# A nanobody and a copper-responsive regulator, side chain by side chain

Our target was a Cu(I)-responsive transcriptional regulator from Neisseriaceae, or possibly one domain of it. The site was mostly helical, with a few loop residues, and it mixed hydrophobic side chains with charged ones.

Here is the target: MNISEIAKRSGLSSKMIRDYEKIGLIPAVGRSESGYRQYQEKDLDTLMFIKHARDVDFSLAQIQILLNLKNNPQRTSAQVKQLVGEHIAVLQEKITRLQSMIHTLQSWHDCCQGNDNPECAIIEQLSETQVNPARQG

And here is the nanobody we began with: QLQLQESGPGLVKPSETLSLTCTVSGGSVSDEDAFWGWIRQPPGKGLEWIGHILDGVLTKYEPSLENRVTISVDTSKNQFSLKLSSVTAADTAVYYCARDRIGDDDSHRGQGTLVTVSS

Here is the predicted structure of the unmutated complex.
């Protein structure tokens, strides 16, 4: 299949597919006698693998490790599980930090009167020169 | 606005190491979808790709230069660098740093810096 067809089937732009080839996430693809890139069903499977990994926020370096494991018949499911477990821990830390930010903002929001006067607990807290330990996380 | 600026010595002696730094402003070298690259233009010739680094660790180099080139990132200074060892007069060129992003057509390039290899 050509670049337009695999882009349509994968839901990835032609630029993105060429960039994945450029950085080595997919192998250099064969060319037709006319010189156009020719993709196989295995290339589509690889692109869908990359797309699904990006959807759960794996970095491109982590995706290279996952592809190497996918293509290694000597892999163990323990190796894959450990990599994913480490990534889950990273995502959990992001959730915890975002929840802390929301909690801080809710506290300020609840203290602000929201009236026509210039006094504002939100502005006071943002203007605070003293380091707040809860915000250092 | 993302801006790229090359810095480093304009004159390098033969057999020494050419060392250049690209300072990034208006963006981050830690952008995991960006590949940070170096290109050069020798006098009277076209642009030549040297290499790039993606995600701070995924490097790719022009095969003819691979044994002499290193590209690295310094996240603390928001910079990336080029080291080209064992230079000769053939390495005299205008050197450009560049950024491209996966799936993004908006490429950025520095203004370039001339490096002359001469005794």
């Amino acid at each position: 299949m050509n670049i337009s067809e695999i882009a349509k089937r994968s839901g990835l732009s032609s630029k993105m597919i060429r960039d994945y080839e450029k950085i080595g996430l997919i192998p250099a693809v064969g060319r037709s006698e006319s010189g156009y890139r020719q993709y196989q069903e295995k290339d589509l499977d690889t692109l869908m693998f990359i797309k699904h990994a990006r959807d759960v926020d794996f970095s491109l370096a982590q995706i290279q490790i996952l592809l190497n494991l996918k293509n290694n018949p000597q892999r163990t499911s323990a190796q894959v599980k450990q990599l994913v477990g480490e990534h889950i821990a990273v995502l959990q830390e992001k959730i915890t930090r975002l929840q802390s930010m929301i909690h801080t903002l809710q506290s300020w929001h609840d203290c602000c009167q929201g009236n026509d006067n210039p006094e504002c607990a939100i502005i006071e807290q943002l203007s605070e020169t003293q380091v707040n330990p809860a915000r250092q996380g | 606005q993302l801006q790229l600026q090359e810095s480093g010595p304009g004159l390098v002696k033969p057999s020494e190491t050419l060392s250049l730094t690209c300072t990034v402003s208006g963006g981050s070298v830690s952008d995991e979808d960006a590949f940070w690259g170096w290109i050069r233009q020798p006098p009277g010739k076209g642009l030549e790709w040297i290499g790039h680094i993606l995600d701070g660790v995924l490097t790719k180099y022009e095969p003819s230069l691979e044994n002499r080139v290193t590209i690295s990132v310094d996240t603390s200074k928001n910079q990336f660098s080029l080291k080209l060892s064992s230079v000769t007069a053939a390495d005299t060129a205008v050197y450009y740093c560049a950024r491209d992003r996966i799936g993004d057509d908006d490429s950025h390039r520095g203004q370039g810096t001339l490096v002359t290899v001469s005794s």

Every structure and binding effect I describe was predicted by computation, and none was measured. Residues are numbered sequentially along each chain, without an antibody numbering scheme.

At the outset, the binder's CDR1 reached target R54, K22 and I23, its CDR2 lay over target I23, L60 and A61, and its CDR3 ran along the helix bearing target K15 and D19. In each round, a script made replacements in the best design so far, which I'll call the parent.

## Round 1: E32R

In the E32R variant, the binder's predicted hold on the target was stronger. The old glutamate in CDR1 had only grazed target S59 and L60. Arginine formed a salt bridge with target D57 and hydrogen-bonded to its backbone, apparently outweighing the repulsion from nearby target R54. This variant became the parent.

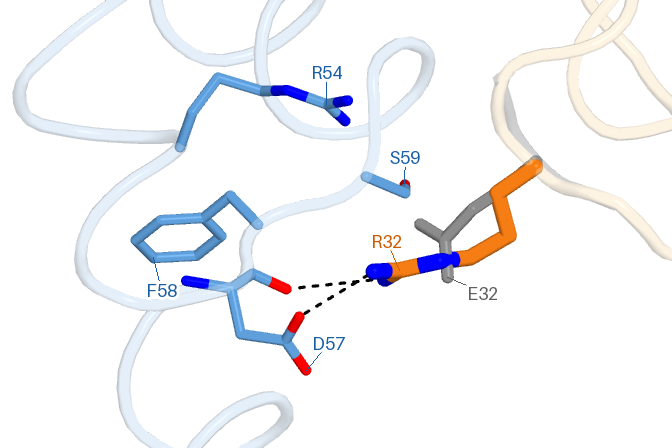
E32R is shown with the old side chain in gray, the new one in orange, and target R54, D57, F58 and S59 in blue. These views use one predicted model apiece and draw its polar contacts as dashes; the text counts only contacts that most of the models share.

## Round 2: L54V and L58M

Next came L54V with L58M, whose computed binding was stronger than the parent's. In CDR2, valine kept the old leucine's contacts with target I23 and L60. Methionine still lay against target L60 and A61, but exchanged Q64 for L25. Its flexible chain may have suited this hydrophobic patch, though we cannot credit either replacement alone. Both were carried forward.

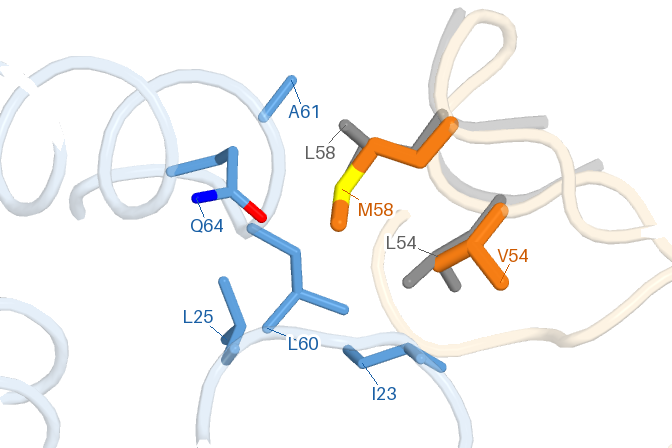
L54V and L58M appear with target I23, L25, L60, A61 and Q64.

## Round 3: D55F

Upon D55F, the complex was predicted to form less readily. This CDR2 aspartate had hydrogen-bonded to target S59 and the backbone of target L60 and A61. Phenylalanine merely brushed A61, and binder M58 lost its packing there too. The likely cost was trading hydrogen bonds for a ring with little to rest on. The parent kept D55.

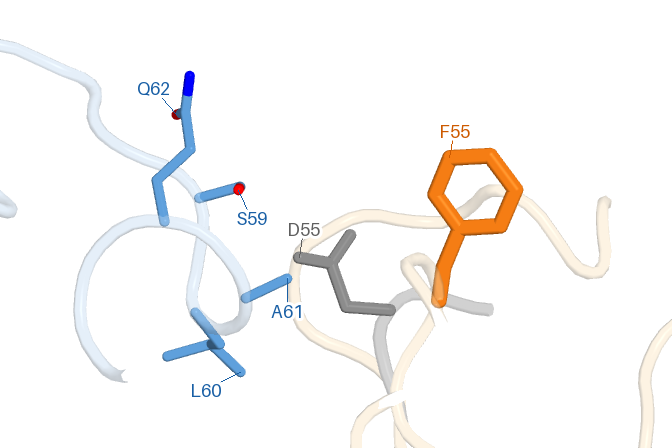
D55F is shown beside target S59, L60, A61 and Q62.

## Round 4: F35I

With F35I, the binder's modelled grip was stronger. The CDR1 phenylalanine had leaned on target D19, K22 and I23, while isoleucine touched only the latter two. Perhaps the smaller side chain preserved the useful packing without crowding a charged aspartate. F35I joined the parent.

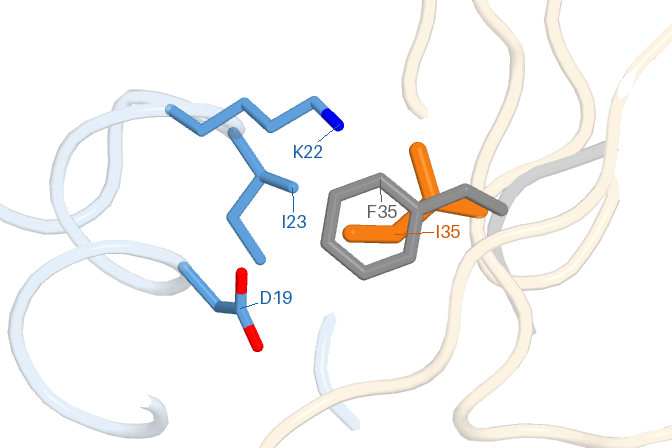
F35I appears with target D19, K22 and I23.

## Round 5: K60T

For the K60T variant, predicted binding was on par with the parent's. The CDR2 lysine had donated a hydrogen bond to the backbone of target K22. Threonine scarcely reached target K22 and I23, and binder H52 lost its contact with I23. Those interactions seemed to contribute little overall. The parent stayed as it was.

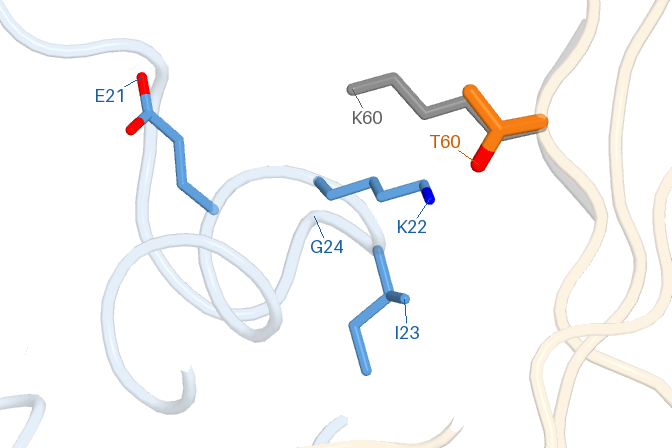
K60T is shown near target E21, K22, I23 and G24.

## Round 6: V54I

After V54I, the modelled complex formed less readily. Valine had rested on target I23 and L60, but isoleucine retained only I23. Elsewhere in CDR2, H52 came away from target K22, and D55 lost its hydrogen bond and packing with target A61. I suspect the extra carbon nudged the loop out of place. Valine stayed.

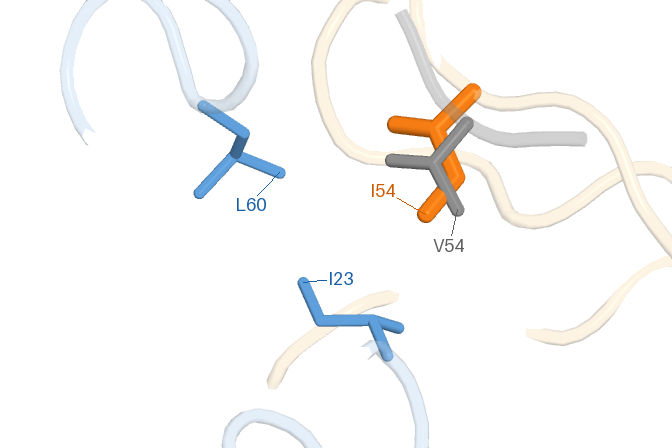
V54I appears with target I23 and L60.

## Round 7: I35T and M58Q

In the variant with I35T and M58Q, the predicted hold was far weaker. Binder I35 had packed against target K22 and I23, and binder M58 against target L25, L60 and A61. Their polar successors made only glancing contacts, and binder D100 and R101 lost their bonds to target K15. Poorer hydrophobic packing was a plausible cause, with each replacement's share unknown. Neither was kept.

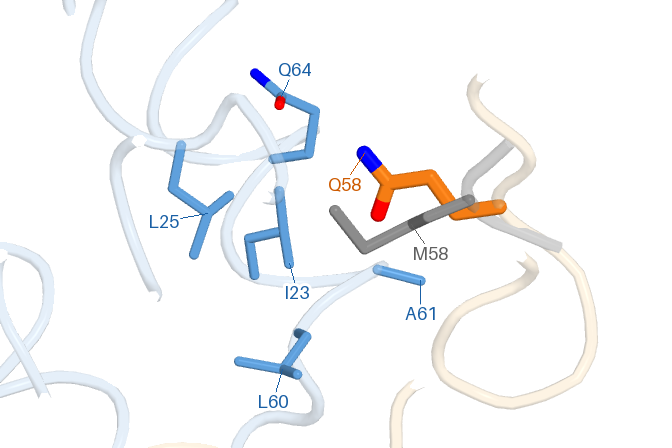
M58Q is shown with target I23, L25, L60, A61 and Q64.

## Round 8: D33G

Turning to D33G, we saw weaker computed binding than the parent's. The CDR1 aspartate had formed a salt bridge with target R54, whereas glycine just skimmed target L60. Binder M58 gained contact with target Q64, but hydrogen bonds from binder D55 to target S59 and from binder R101 to target K15 disappeared. Glycine may have loosened the loop as well as abandoning R54. It was set aside.

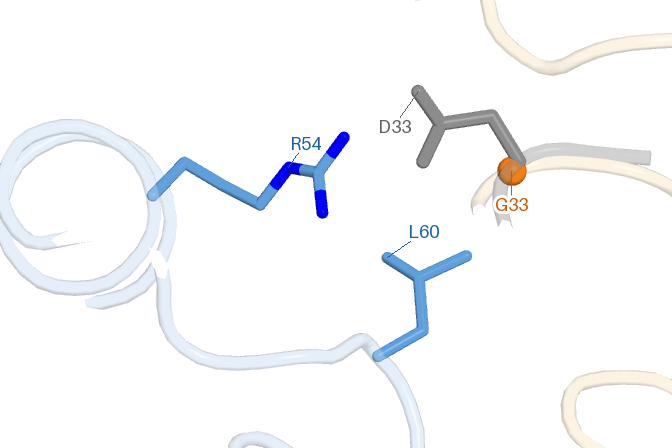
D33G appears beside target R54 and L60.

## Round 9: D33Y

Upon D33Y, the complex was expected to form about as readily as before. Tyrosine gave up the salt bridge and lay against target R54 and L60, while binder H52 slipped off target I23. The new packing presumably offered compensation that glycine could not. The parent retained D33.

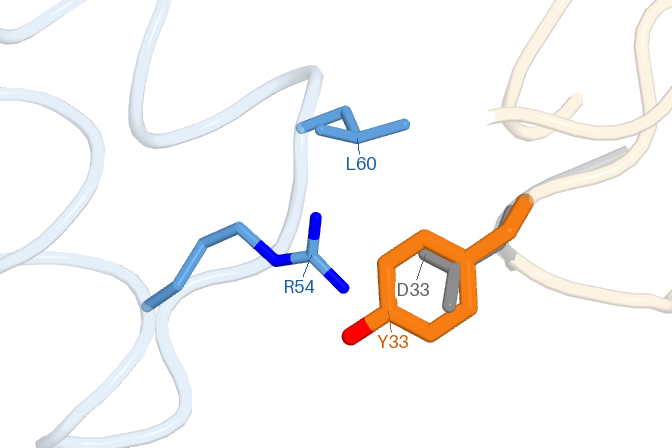
D33Y is shown with target R54 and L60.

## Round 10: R32V

With R32V, the binder's predicted hold weakened. In the parent, arginine had paired with target D57 and hydrogen-bonded to the backbone of target D57 and F58. Valine made only faint contact with target S59 and L60, much like the original glutamate. Arginine's reach and charge therefore seemed worth its proximity to positive target R54 and K94, and it stayed.

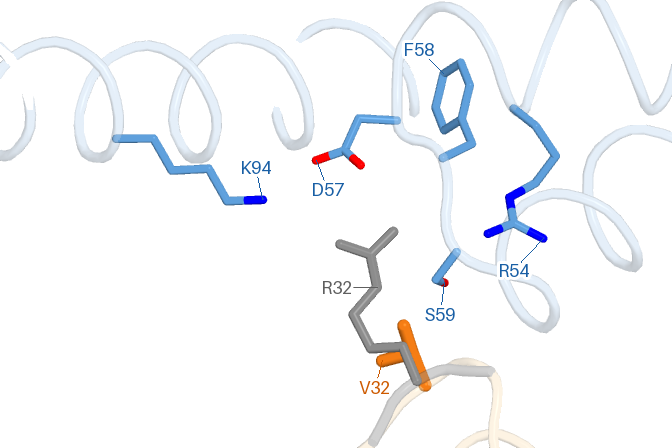
R32V appears among target R54, D57, F58, S59 and K94.

## Round 11: D33Y and R101E

For D33Y combined with R101E, modelled binding was weaker than the parent's. Tyrosine again swapped the salt bridge for packing against target R54, this time without target L60. In CDR3, glutamate preserved the hydrogen bond that arginine's backbone had made to target K15. Since D33Y alone was tolerated, suspicion fell on R101E, at least in this pairing, though the contacts gave no clear reason. Neither went forward.

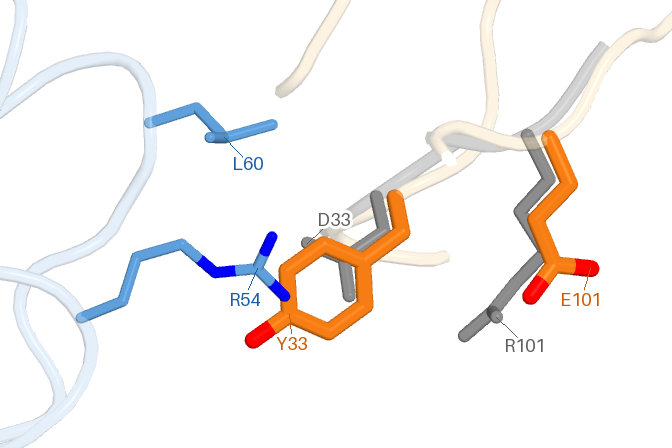
D33Y and R101E are shown with target R54 and L60.

## Round 12: D33S

After D33S, the predicted complex formed about as readily as the parent's. Serine replaced the salt bridge to target R54 with a hydrogen bond. Taken with tyrosine and glycine, this suggested that engaging R54 mattered more than carrying a negative charge. The parent was unchanged.

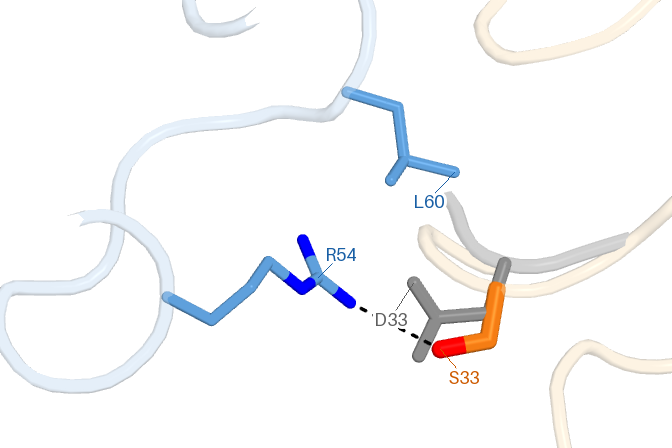
D33S appears next to target R54 and L60.

## Round 13: I35E and M58D

In the variant with I35E and M58D, the computed hold was far weaker. The binder could not be placed reliably, so I have no new contacts to describe. The old side chains had covered target I23, L25 and L60, among others. Burying carboxylates there would probably be costly, because they must shed water to do so, but the two effects were not separated. Both replacements were dropped.

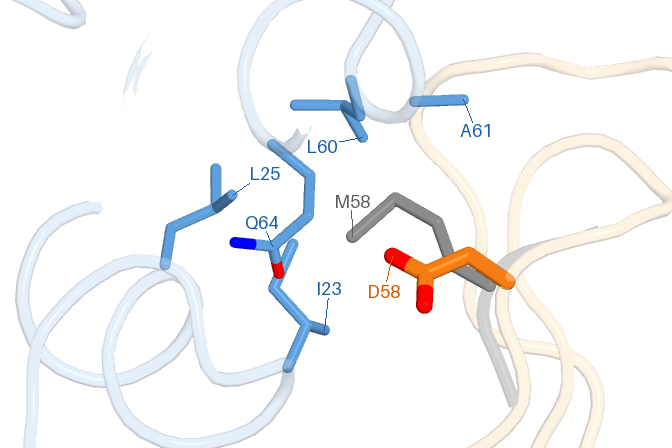
M58D is shown with target I23, L25, L60, A61 and Q64, with the variant laid onto the parent's pose.

## Round 14: G103F

As for G103F, its predicted binding was weaker than the parent's. The backbone of this CDR3 glycine had hydrogen-bonded to target D19. Phenylalanine instead settled against target M16 and R54, and neighbouring binder I102 lost contact with target I23. The ring may have found room only by shifting the loop. Glycine remained.

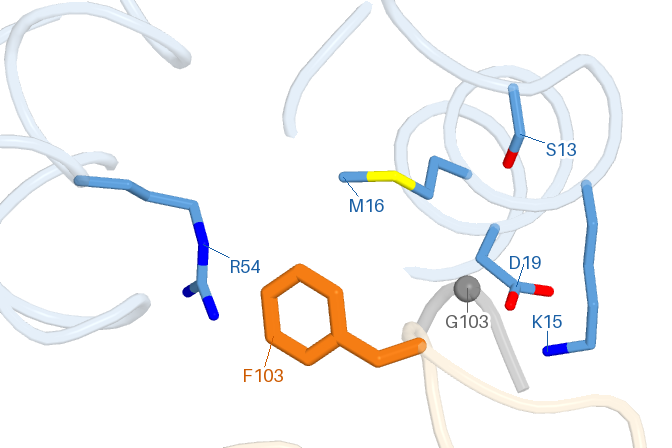
G103F appears with target S13, K15, M16, D19 and R54.

## Round 15: K60Q

Upon K60Q, the modelled complex formed about as readily as before. Glutamine exchanged lysine's hydrogen bond to the backbone of target K22 for packing against target I23, which binder H52 no longer contacted. As with threonine, that bond appeared dispensable. The parent kept its lysine.

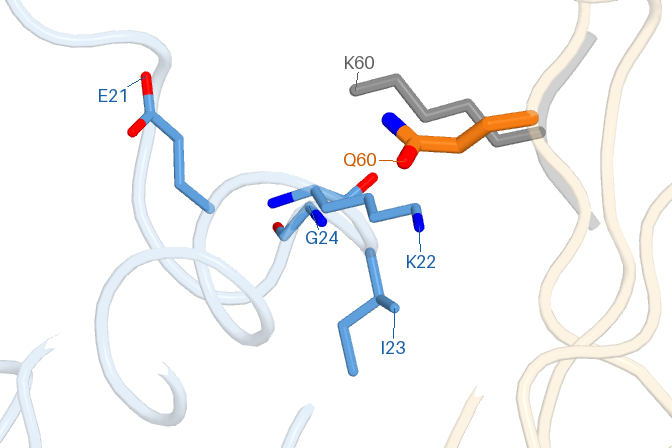
K60Q is shown beside target E21, K22, I23 and G24.

## Round 16: D100E

In the D100E variant, the predicted hold was essentially unchanged. The CDR3 aspartate had made salt bridges with target K15 and K22 while sitting near negative target D19. Glutamate kept the K22 bridge and the unfavourable neighbour, but both it and binder R101 lost their bonds to K15. The contacts did not explain why this cost so little. D100 stayed in the parent.

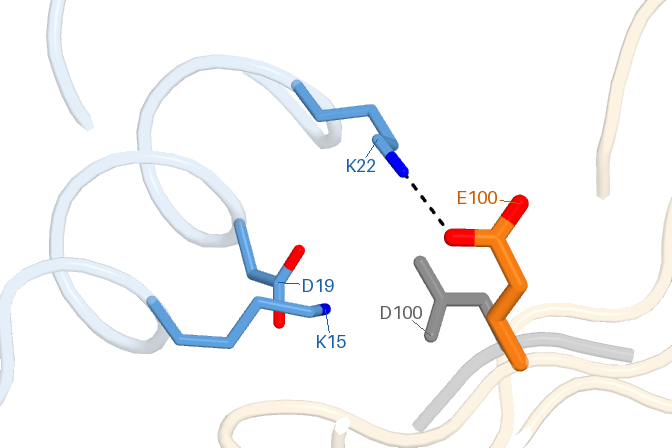
D100E appears with target K15, D19 and K22.

## Round 17: G103D

In the case of G103D, computed binding was on par with the parent's. Unlike phenylalanine, aspartate preserved the backbone hydrogen bond to target D19. It also hydrogen-bonded to target S13 and touched target M16, while binder D105 gained contact with target K15. A side chain thus seemed acceptable here if the backbone kept its grip, but the added contacts brought no clear gain. The replacement was not adopted.

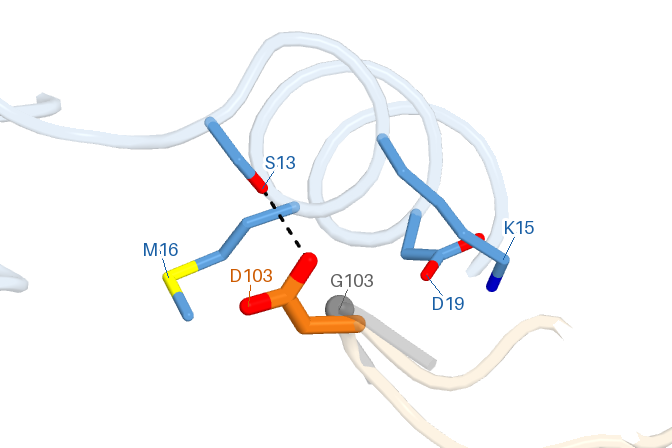
G103D is shown with target S13, K15, M16 and D19.

## Round 18: R32F and I102Y

With R32F and I102Y together, the complex was predicted to form far less readily, and no trustworthy arrangement emerged. Binder R32 had bonded to target D57 and F58, while binder I102 had nestled among target D19, Y20, I23 and L60. Phenylalanine could not supply those polar bonds, and tyrosine may have been too bulky, but we cannot apportion the loss. Neither was kept.

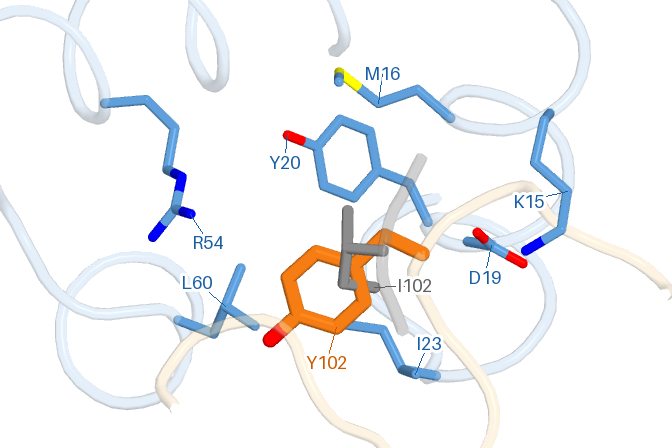
I102Y appears near target D19, Y20, I23 and L60, with the variant laid onto the parent's pose.

## What the predictions favoured

The best design in this series carried E32R, F35I, L54V and L58M. Its predicted binding was far stronger than the starting design's, and its interface was modelled with confidence.

Here is its sequence: QLQLQESGPGLVKPSETLSLTCTVSGGSVSDRDAIWGWIRQPPGKGLEWIGHIVDGVMTKYEPSLENRVTISVDTSKNQFSLKLSSVTAADTAVYYCARDRIGDDDSHRGQGTLVTVSS

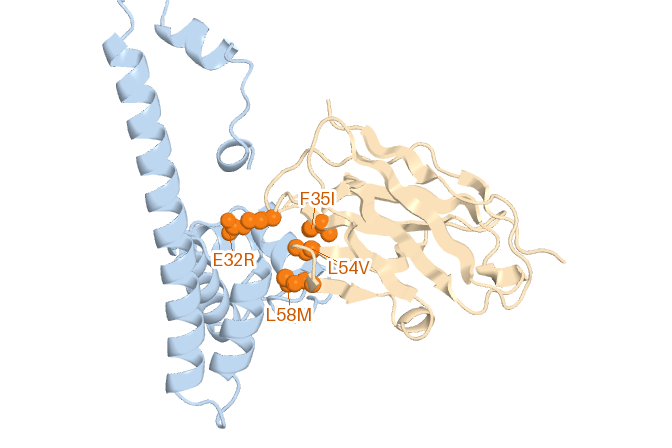
The whole final complex is shown with the target in pale blue, the binder in pale orange, and side chains that differ from the start as orange spheres.

So what did this target want? The predictions favoured moderately sized, nonaromatic hydrophobic side chains over target I23, L25 and L60, supplied by binder I35, V54, M58 and I102, although binder positions 58 and 102 were only ever changed alongside another.

Around that patch, they favoured specific polar partners: arginine at binder 32 for target D57 and the adjoining backbone, and aspartate at binder 55 for target S59 through A61. Binder 33 did best with a side chain that engaged target R54, whether aspartate, serine or tyrosine. Binder 60 tolerated threonine or glutamine, 100 tolerated glutamate, and 103 tolerated aspartate.

The predictions argued against making binder 35 and 58 both polar or both acidic, enlarging V54 to isoleucine, putting glycine at 33 or phenylalanine at 55 or 103, and probably reversing the charge at 101. Overall, they favoured covering the hydrophobic patch snugly while preserving the bonds made by binder R32, D55 and the backbone of G103.